The target is a bacterial cupin type-2 domain-containing protein: MSTPAKPTVFIDNDRVVVTEWRFAPGASTGWHRHGHDYVVVPLMDGKVKLLTKDGETLAEMKKGVPYYRSEGVEHDVINANDGEYAFIEIELK

The starting binder is a nanobody, numbered sequentially along its chain: DVQLVESGGGLVQPGGSLRLSCAASGRPIGSYDNGWFRQAPGKEREFIGAIDRNNDMLYYALSEYGRFTISRDNSKNTLYLQMNSLRPEDTAVYYCAATKHDNLLEREFYDYWGQGTLVTVSS

Predicted complex (target, then binder):
């Protein structure tokens, strides 16, 4: 039972959807499957907990250092920091 | 494609440390996302951690967080797993693996696997 992360859609066009995800401490995206390849750009240093079918993983995020993931990733993303966390997600249609 | 050979396994006492190596050949190891997995008797192969090929971003299974460290030396074409504070439940065959699927947290997306190296932690 966790607080939902707050998405803000900045861009939604024929090619991309760009969403800011903002998390109170312990907040979660909820379990979801990505329908597109995507890039994540962390807005600050921190850690996120990733729940997948293979277990719980901690990702060490670095401000401004992006990463790319394929369509089909299925997980729940949880803020593992003591304070607010945020990243930009860029989905590629 | 890439061939992976793990080494450095063996018998170690609880509380001890061990460094595993994964020597790659055929292709540069840095062309892949790289992961470490282990399989204890009677259990499924489980994720330990991974390193992203583009930015060296690190991922670790939460249950072992703080005890294990992944590094990669592209000049030696080798992936490493440093294991500290070992416990009897760490006894397993340890595997390195590689993928280009950009989904490095899930076992099913890894295409290339080593043969494994046995680590025994004797209490």

All structures and binding outcomes here are computed predictions, not measurements.

Is L58->Y/L105->I in the binder predicted to strengthen or weaken the complex with the target? It weakens it greatly, so the starting design remains the incumbent, the best design so far. In CDR2, Y58 keeps the leucine's backbone hydrogen bond with target E60 and also leans against that residue. In CDR3, position 105 shifts from target L50 to T57, which binder F47 stops touching. Neither substitution can be blamed alone.

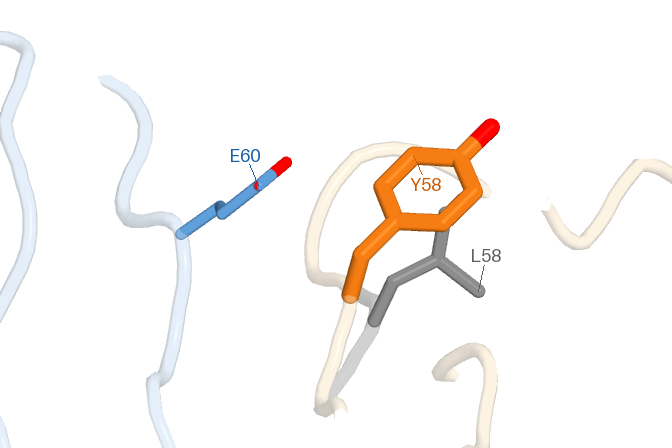
L58->Y beside target E60, with the old side chain in gray, the new one in orange and the target in blue. The close-ups each come from a single predicted structure, whose polar contacts are dashed; the description keeps to bonds found in a majority of the models.

Does G30->S/L104->F compromise recognition of the target? No, predicted recognition is about the same, and the incumbent stays. Position 30 in CDR1 makes no lasting target contact either way. In CDR3, phenylalanine rests against target R69 as leucine did, suggesting that the ring adds little.

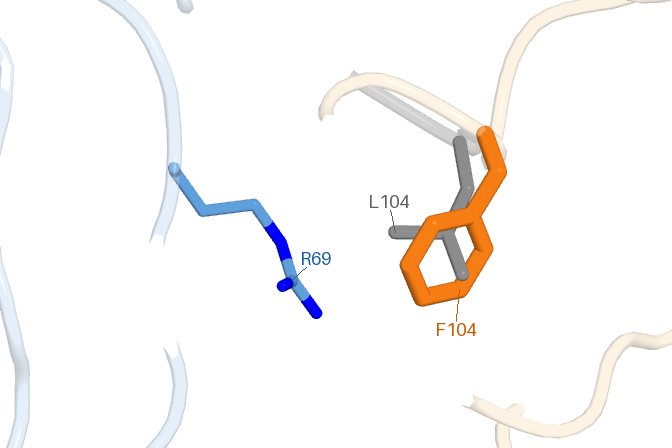
L104->F beside target R69.

What happens to affinity for the target when D52->Y/R107->H is introduced into the binder? Predicted affinity falls. In CDR2, position 52 trades a salt bridge with target R69 for contact with target Y67. In CDR3, histidine hydrogen-bonds to target D54 where arginine formed a salt bridge. Losing these charge pairs may be the cost, although binder L58 also loses its backbone bond with target E60.

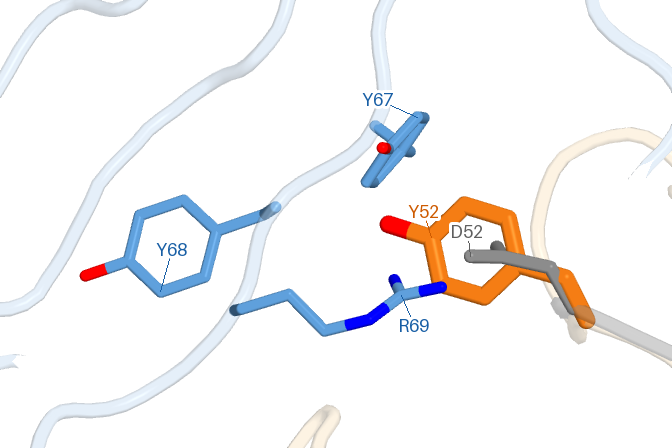
D52->Y with target Y67, Y68 and R69.

Assume N55->I/L58->R is introduced. Is binding to the target predicted to drop? Yes, it is predicted to drop. In CDR2, I55 still touches target V65 but lacks the amide that hydrogen-bonded to the backbone of target P66. R58 keeps the backbone bond with target E60 without forming a salt bridge, so its charge brings no evident compensation. Binder D52 and L104 also let go of target R69.

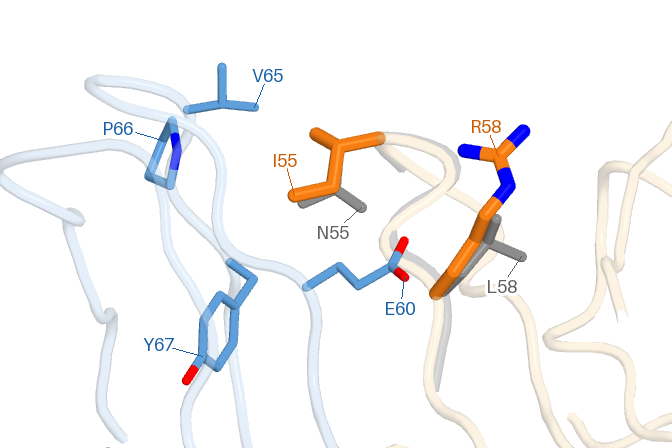
N55->I/L58->R with target E60, V65, P66 and Y67.

Does N55->T/D102->N strengthen or weaken the modelled complex? It does neither, and the starting design stays. T55 keeps contact with target V65 but loses the bond to target P66, which suggests that this bond is dispensable. In CDR3, N102 retains the aspartate's contact with target Y68 and backbone bond with target S70, and also touches target R69.

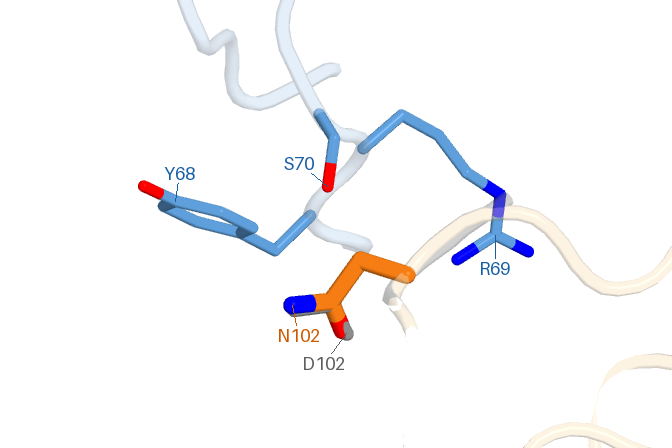
D102->N with target Y68, R69 and S70.

Does Y59->F/F109->Y compromise recognition of the target? No, predicted recognition improves, and this variant becomes the incumbent. In CDR2, F59 still lies against target L50, T57 and A59, but has no hydroxyl to bond with target R69. Binder D52 loses its salt bridge to that arginine too. Position 109 in CDR3 has no lasting target contact before or after, so the likelier explanation is that a nonpolar ring at 59 suits this largely hydrophobic patch.

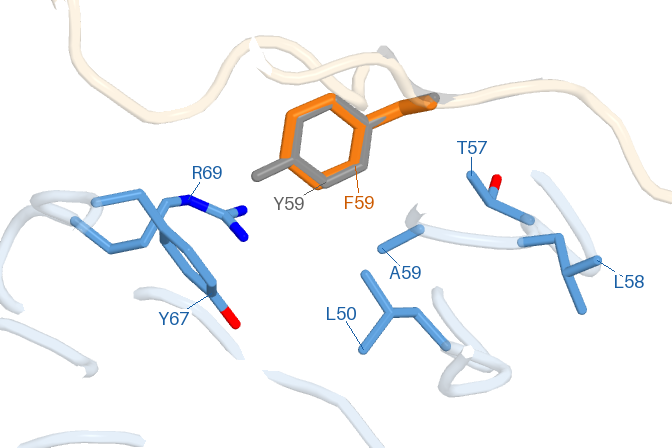
Y59->F among target L50, T57, A59 and R69.

What happens to affinity when F59->Y/E106->D is introduced? Computed affinity falls. The restored hydroxyl bonds to target R69, and the salt bridge from binder D52 returns. In CDR3, E106 only grazed target T52, K53 and D54, whereas D106 puts its negative charge near that of target D54. Repulsion, the hydroxyl or both could be responsible.

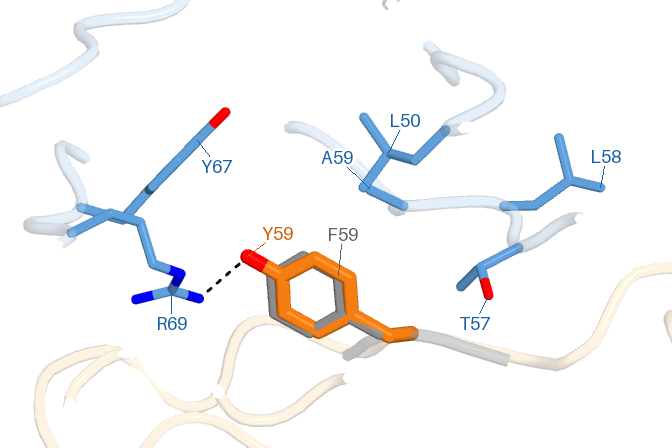
F59->Y among target L50, T57, A59 and R69.

Assume N54->H/L105->I is introduced. Is binding predicted to drop? No, it is predicted to rise, and both substitutions are carried forward. Binder position 54 in CDR2 has no stable target contact in either form. I105 keeps the leucine's contact with target T57 and gives up target L50, while binder F59 reaches target Y67 and binder H101 and N103 gain hydrogen bonds to target S70. The beta-branched side chain may help the loops settle differently. However, L105->I also appeared in the much poorer variant with L58->Y, so it guarantees nothing.

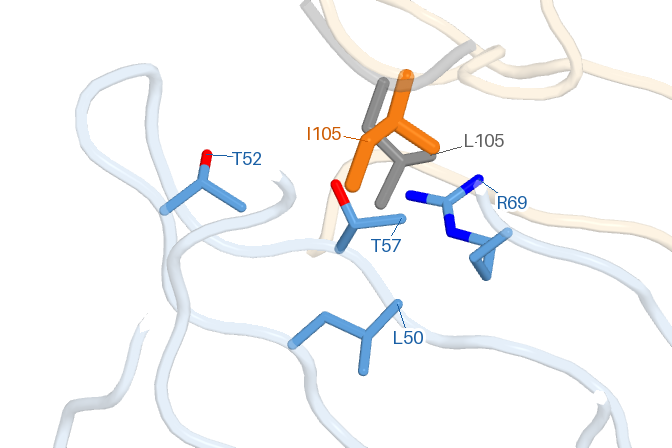
L105->I with target L50, T52, T57 and R69.

Is S31->D/D102->Y expected to strengthen or weaken the complex? It strengthens it, giving a new incumbent. Position 31 in CDR1 remains without a lasting target contact. Where D102 touched only target Y68, Y102 spreads across target Y68, R69 and S70 and hydrogen-bonds through its backbone to S70, replacing the bonds from binder H101 and N103. A broad ring plausibly covers this stretch better than a small carboxylate, though D31 may contribute indirectly.

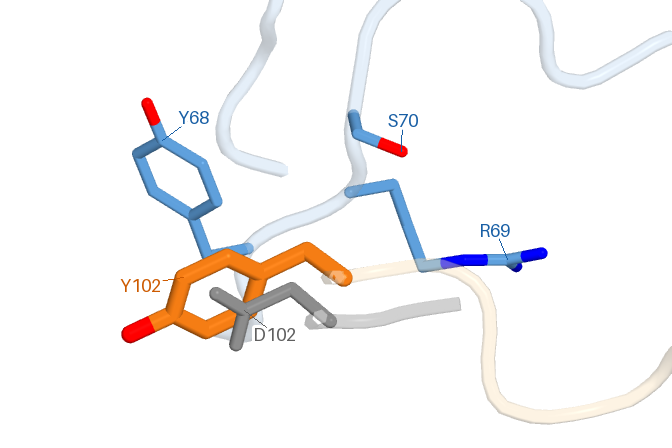
D102->Y with target Y68, R69 and S70.

Does F59->Y/I105->L compromise recognition of the target? Yes, predicted recognition suffers. Y59 regains the bond to target R69 and trades target Y67 for T57, while L105 adds contacts with target L50 and T52. Meanwhile, binder framework residues Y60 and Y65 stop pressing on target E60. Tyrosine at 59 again accompanies the poorer design, suggesting that its hydrogen bond does not repay the cost of placing a hydroxyl here.

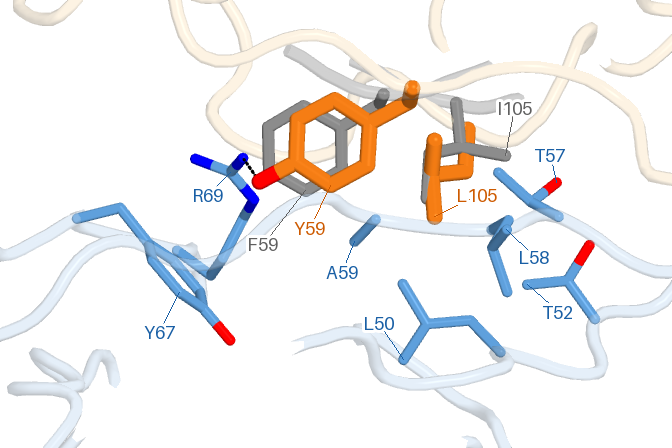
F59->Y/I105->L with target L50, T52, T57, A59, Y67 and R69.

What happens to affinity when Y102->V/E106->S is introduced? Predicted affinity falls sharply. Valine still touches target Y68, R69 and S70, but the backbone bonds to S70 disappear. S106 replaces a like-charge approach to target D54 with a hydrogen bond. That looks favorable, which makes removing the tyrosine the more probable cause.

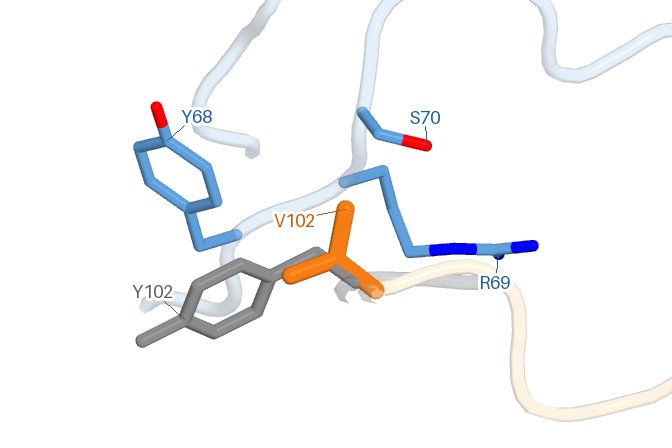
Y102->V with target Y68, R69 and S70.

Assume Y102->D/I105->L is introduced. Is binding predicted to drop? Yes, it is predicted to drop steeply. D102 retains only target Y68, losing the wider contact and the backbone bonds to target S70. L105 keeps target T57 and adds R69, while binder F47 leaves target T57. Both substitutions reverse parts of earlier gains, and the contacts point mainly to position 102.

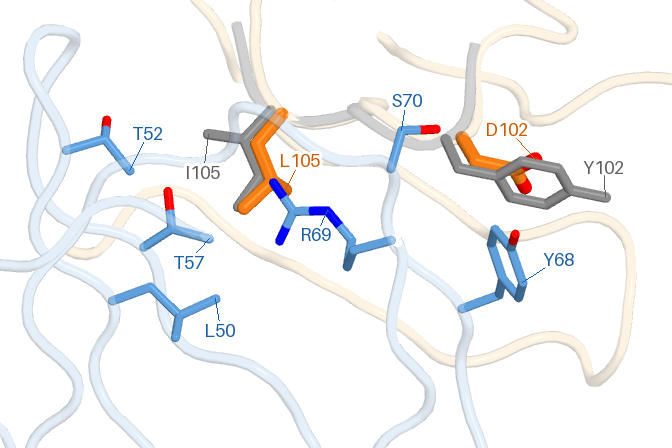
Y102->D/I105->L with target L50, T57, Y68, R69 and S70.

Does Y102->L/I105->Y strengthen or weaken the modelled complex? It weakens it greatly. L102 still spans target Y68, R69 and S70, but its backbone bonds to R69 instead of S70. Y105 leaves target T57 for L50, T52 and R69, and hydrogen-bonds to target H75. Its bulk may displace CDR3, or leucine may be a poor stand-in for the ring at 102.

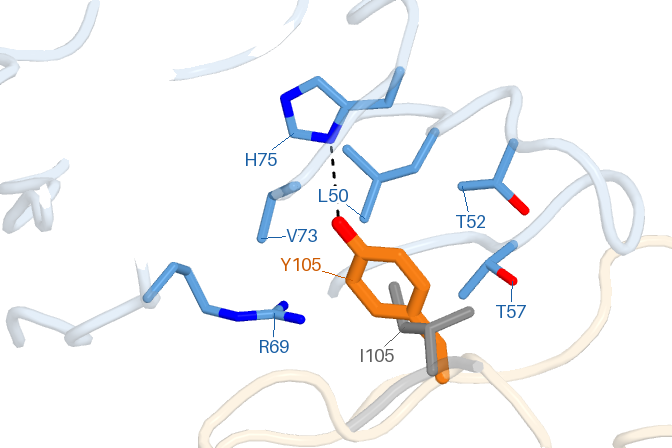
I105->Y with target L50, T52, T57, R69, V73 and H75.

Does F59->H/E108->W compromise recognition of the target? Yes, predicted recognition is severely compromised. H59 keeps target A59 and bonds to target R69 but loses target L50 and Y67, consistent with a polar ring suiting this patch poorly. In CDR3, W108 forfeits the glutamate's salt bridge with target K53 and finds no lasting contact in return. Either loss could matter.

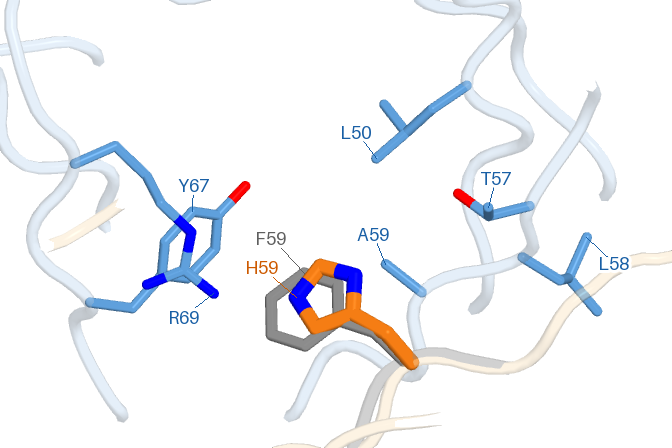
F59->H among target L50, A59, Y67 and R69.

What happens to affinity when L58->F/R107->K is introduced? Computed affinity falls. F58 makes the same backbone bond with target E60 as leucine. R107 only brushed target D54, and K107 has no stable contact, while binder E108 now sits near that aspartate. The arginine may have buffered these negative charges, but the contacts explain the result only weakly.

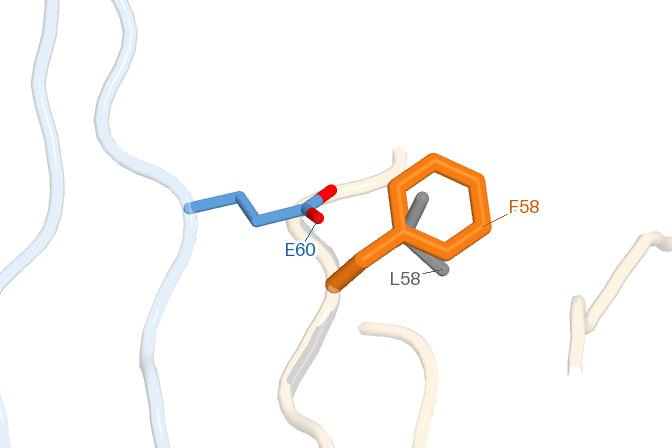
L58->F beside target E60.

Assume M57->N/Y102->D is introduced. Is binding predicted to drop? Yes, it is predicted to drop. In CDR2, N57 exchanges the methionine's nonpolar contacts with target M61 and Y67 for a bond to the backbone of target P66. D102 again keeps only target Y68. Binder H101 and N103 bond to target S70, and binder E106 forms a salt bridge with target R69, but these polar gains apparently do not make up the losses.

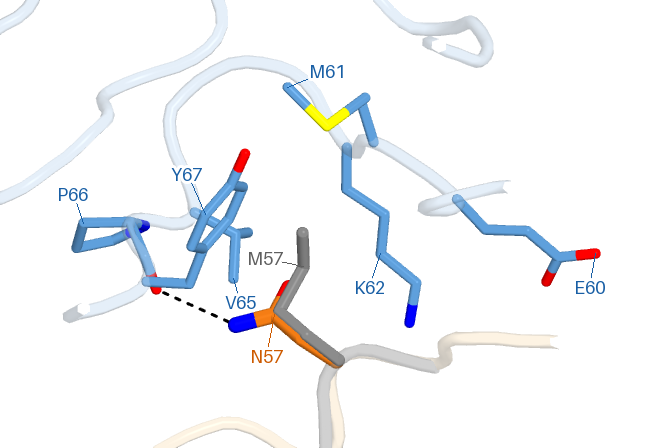
M57->N with target M61, V65, P66 and Y67.

The best design overall carries S31->D/N54->H/Y59->F/D102->Y/L105->I/F109->Y. Its interface is confidently modelled, and it is predicted to bind far better than the starting design: DVQLVESGGGLVQPGGSLRLSCAASGRPIGDYDNGWFRQAPGKEREFIGAIDRHNDMLFYALSEYGRFTISRDNSKNTLYLQMNSLRPEDTAVYYCAATKHYNLIEREYYDYWGQGTLVTVSS

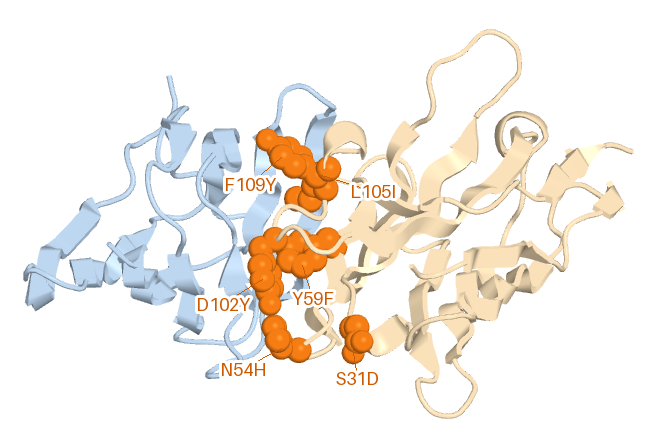
The whole final complex, with the target in pale blue, the binder in pale orange and side chains that differ from the start as orange spheres.

The predictions favor a binder that pairs its backbone with the target's strand, with binder L58, Y60 and L62 bonding to target E60, L58 and E56 respectively, supported by binder Y65. The clearest side-chain preferences are phenylalanine at 59, against target L50, A59 and Y67, and tyrosine at 102, across target Y68 to S70. The favored binder also has nonpolar M57 against target M61 and Y67, compact I105 against target T57, and acidic E108 paired with target K53. Because substitutions come in pairs, each individual preference is an inference, and those at 31, 54 and 109 have no direct contact to support them.

The predictions disfavor tyrosine or histidine at binder position 59, even though both bond to target R69, and aspartate, valine or leucine at 102. Every variant replacing binder L58 or R107 also fares worse. At this site, added hydrogen bonds and salt bridges appear to count for less than well-seated aromatic rings and intact backbone pairing.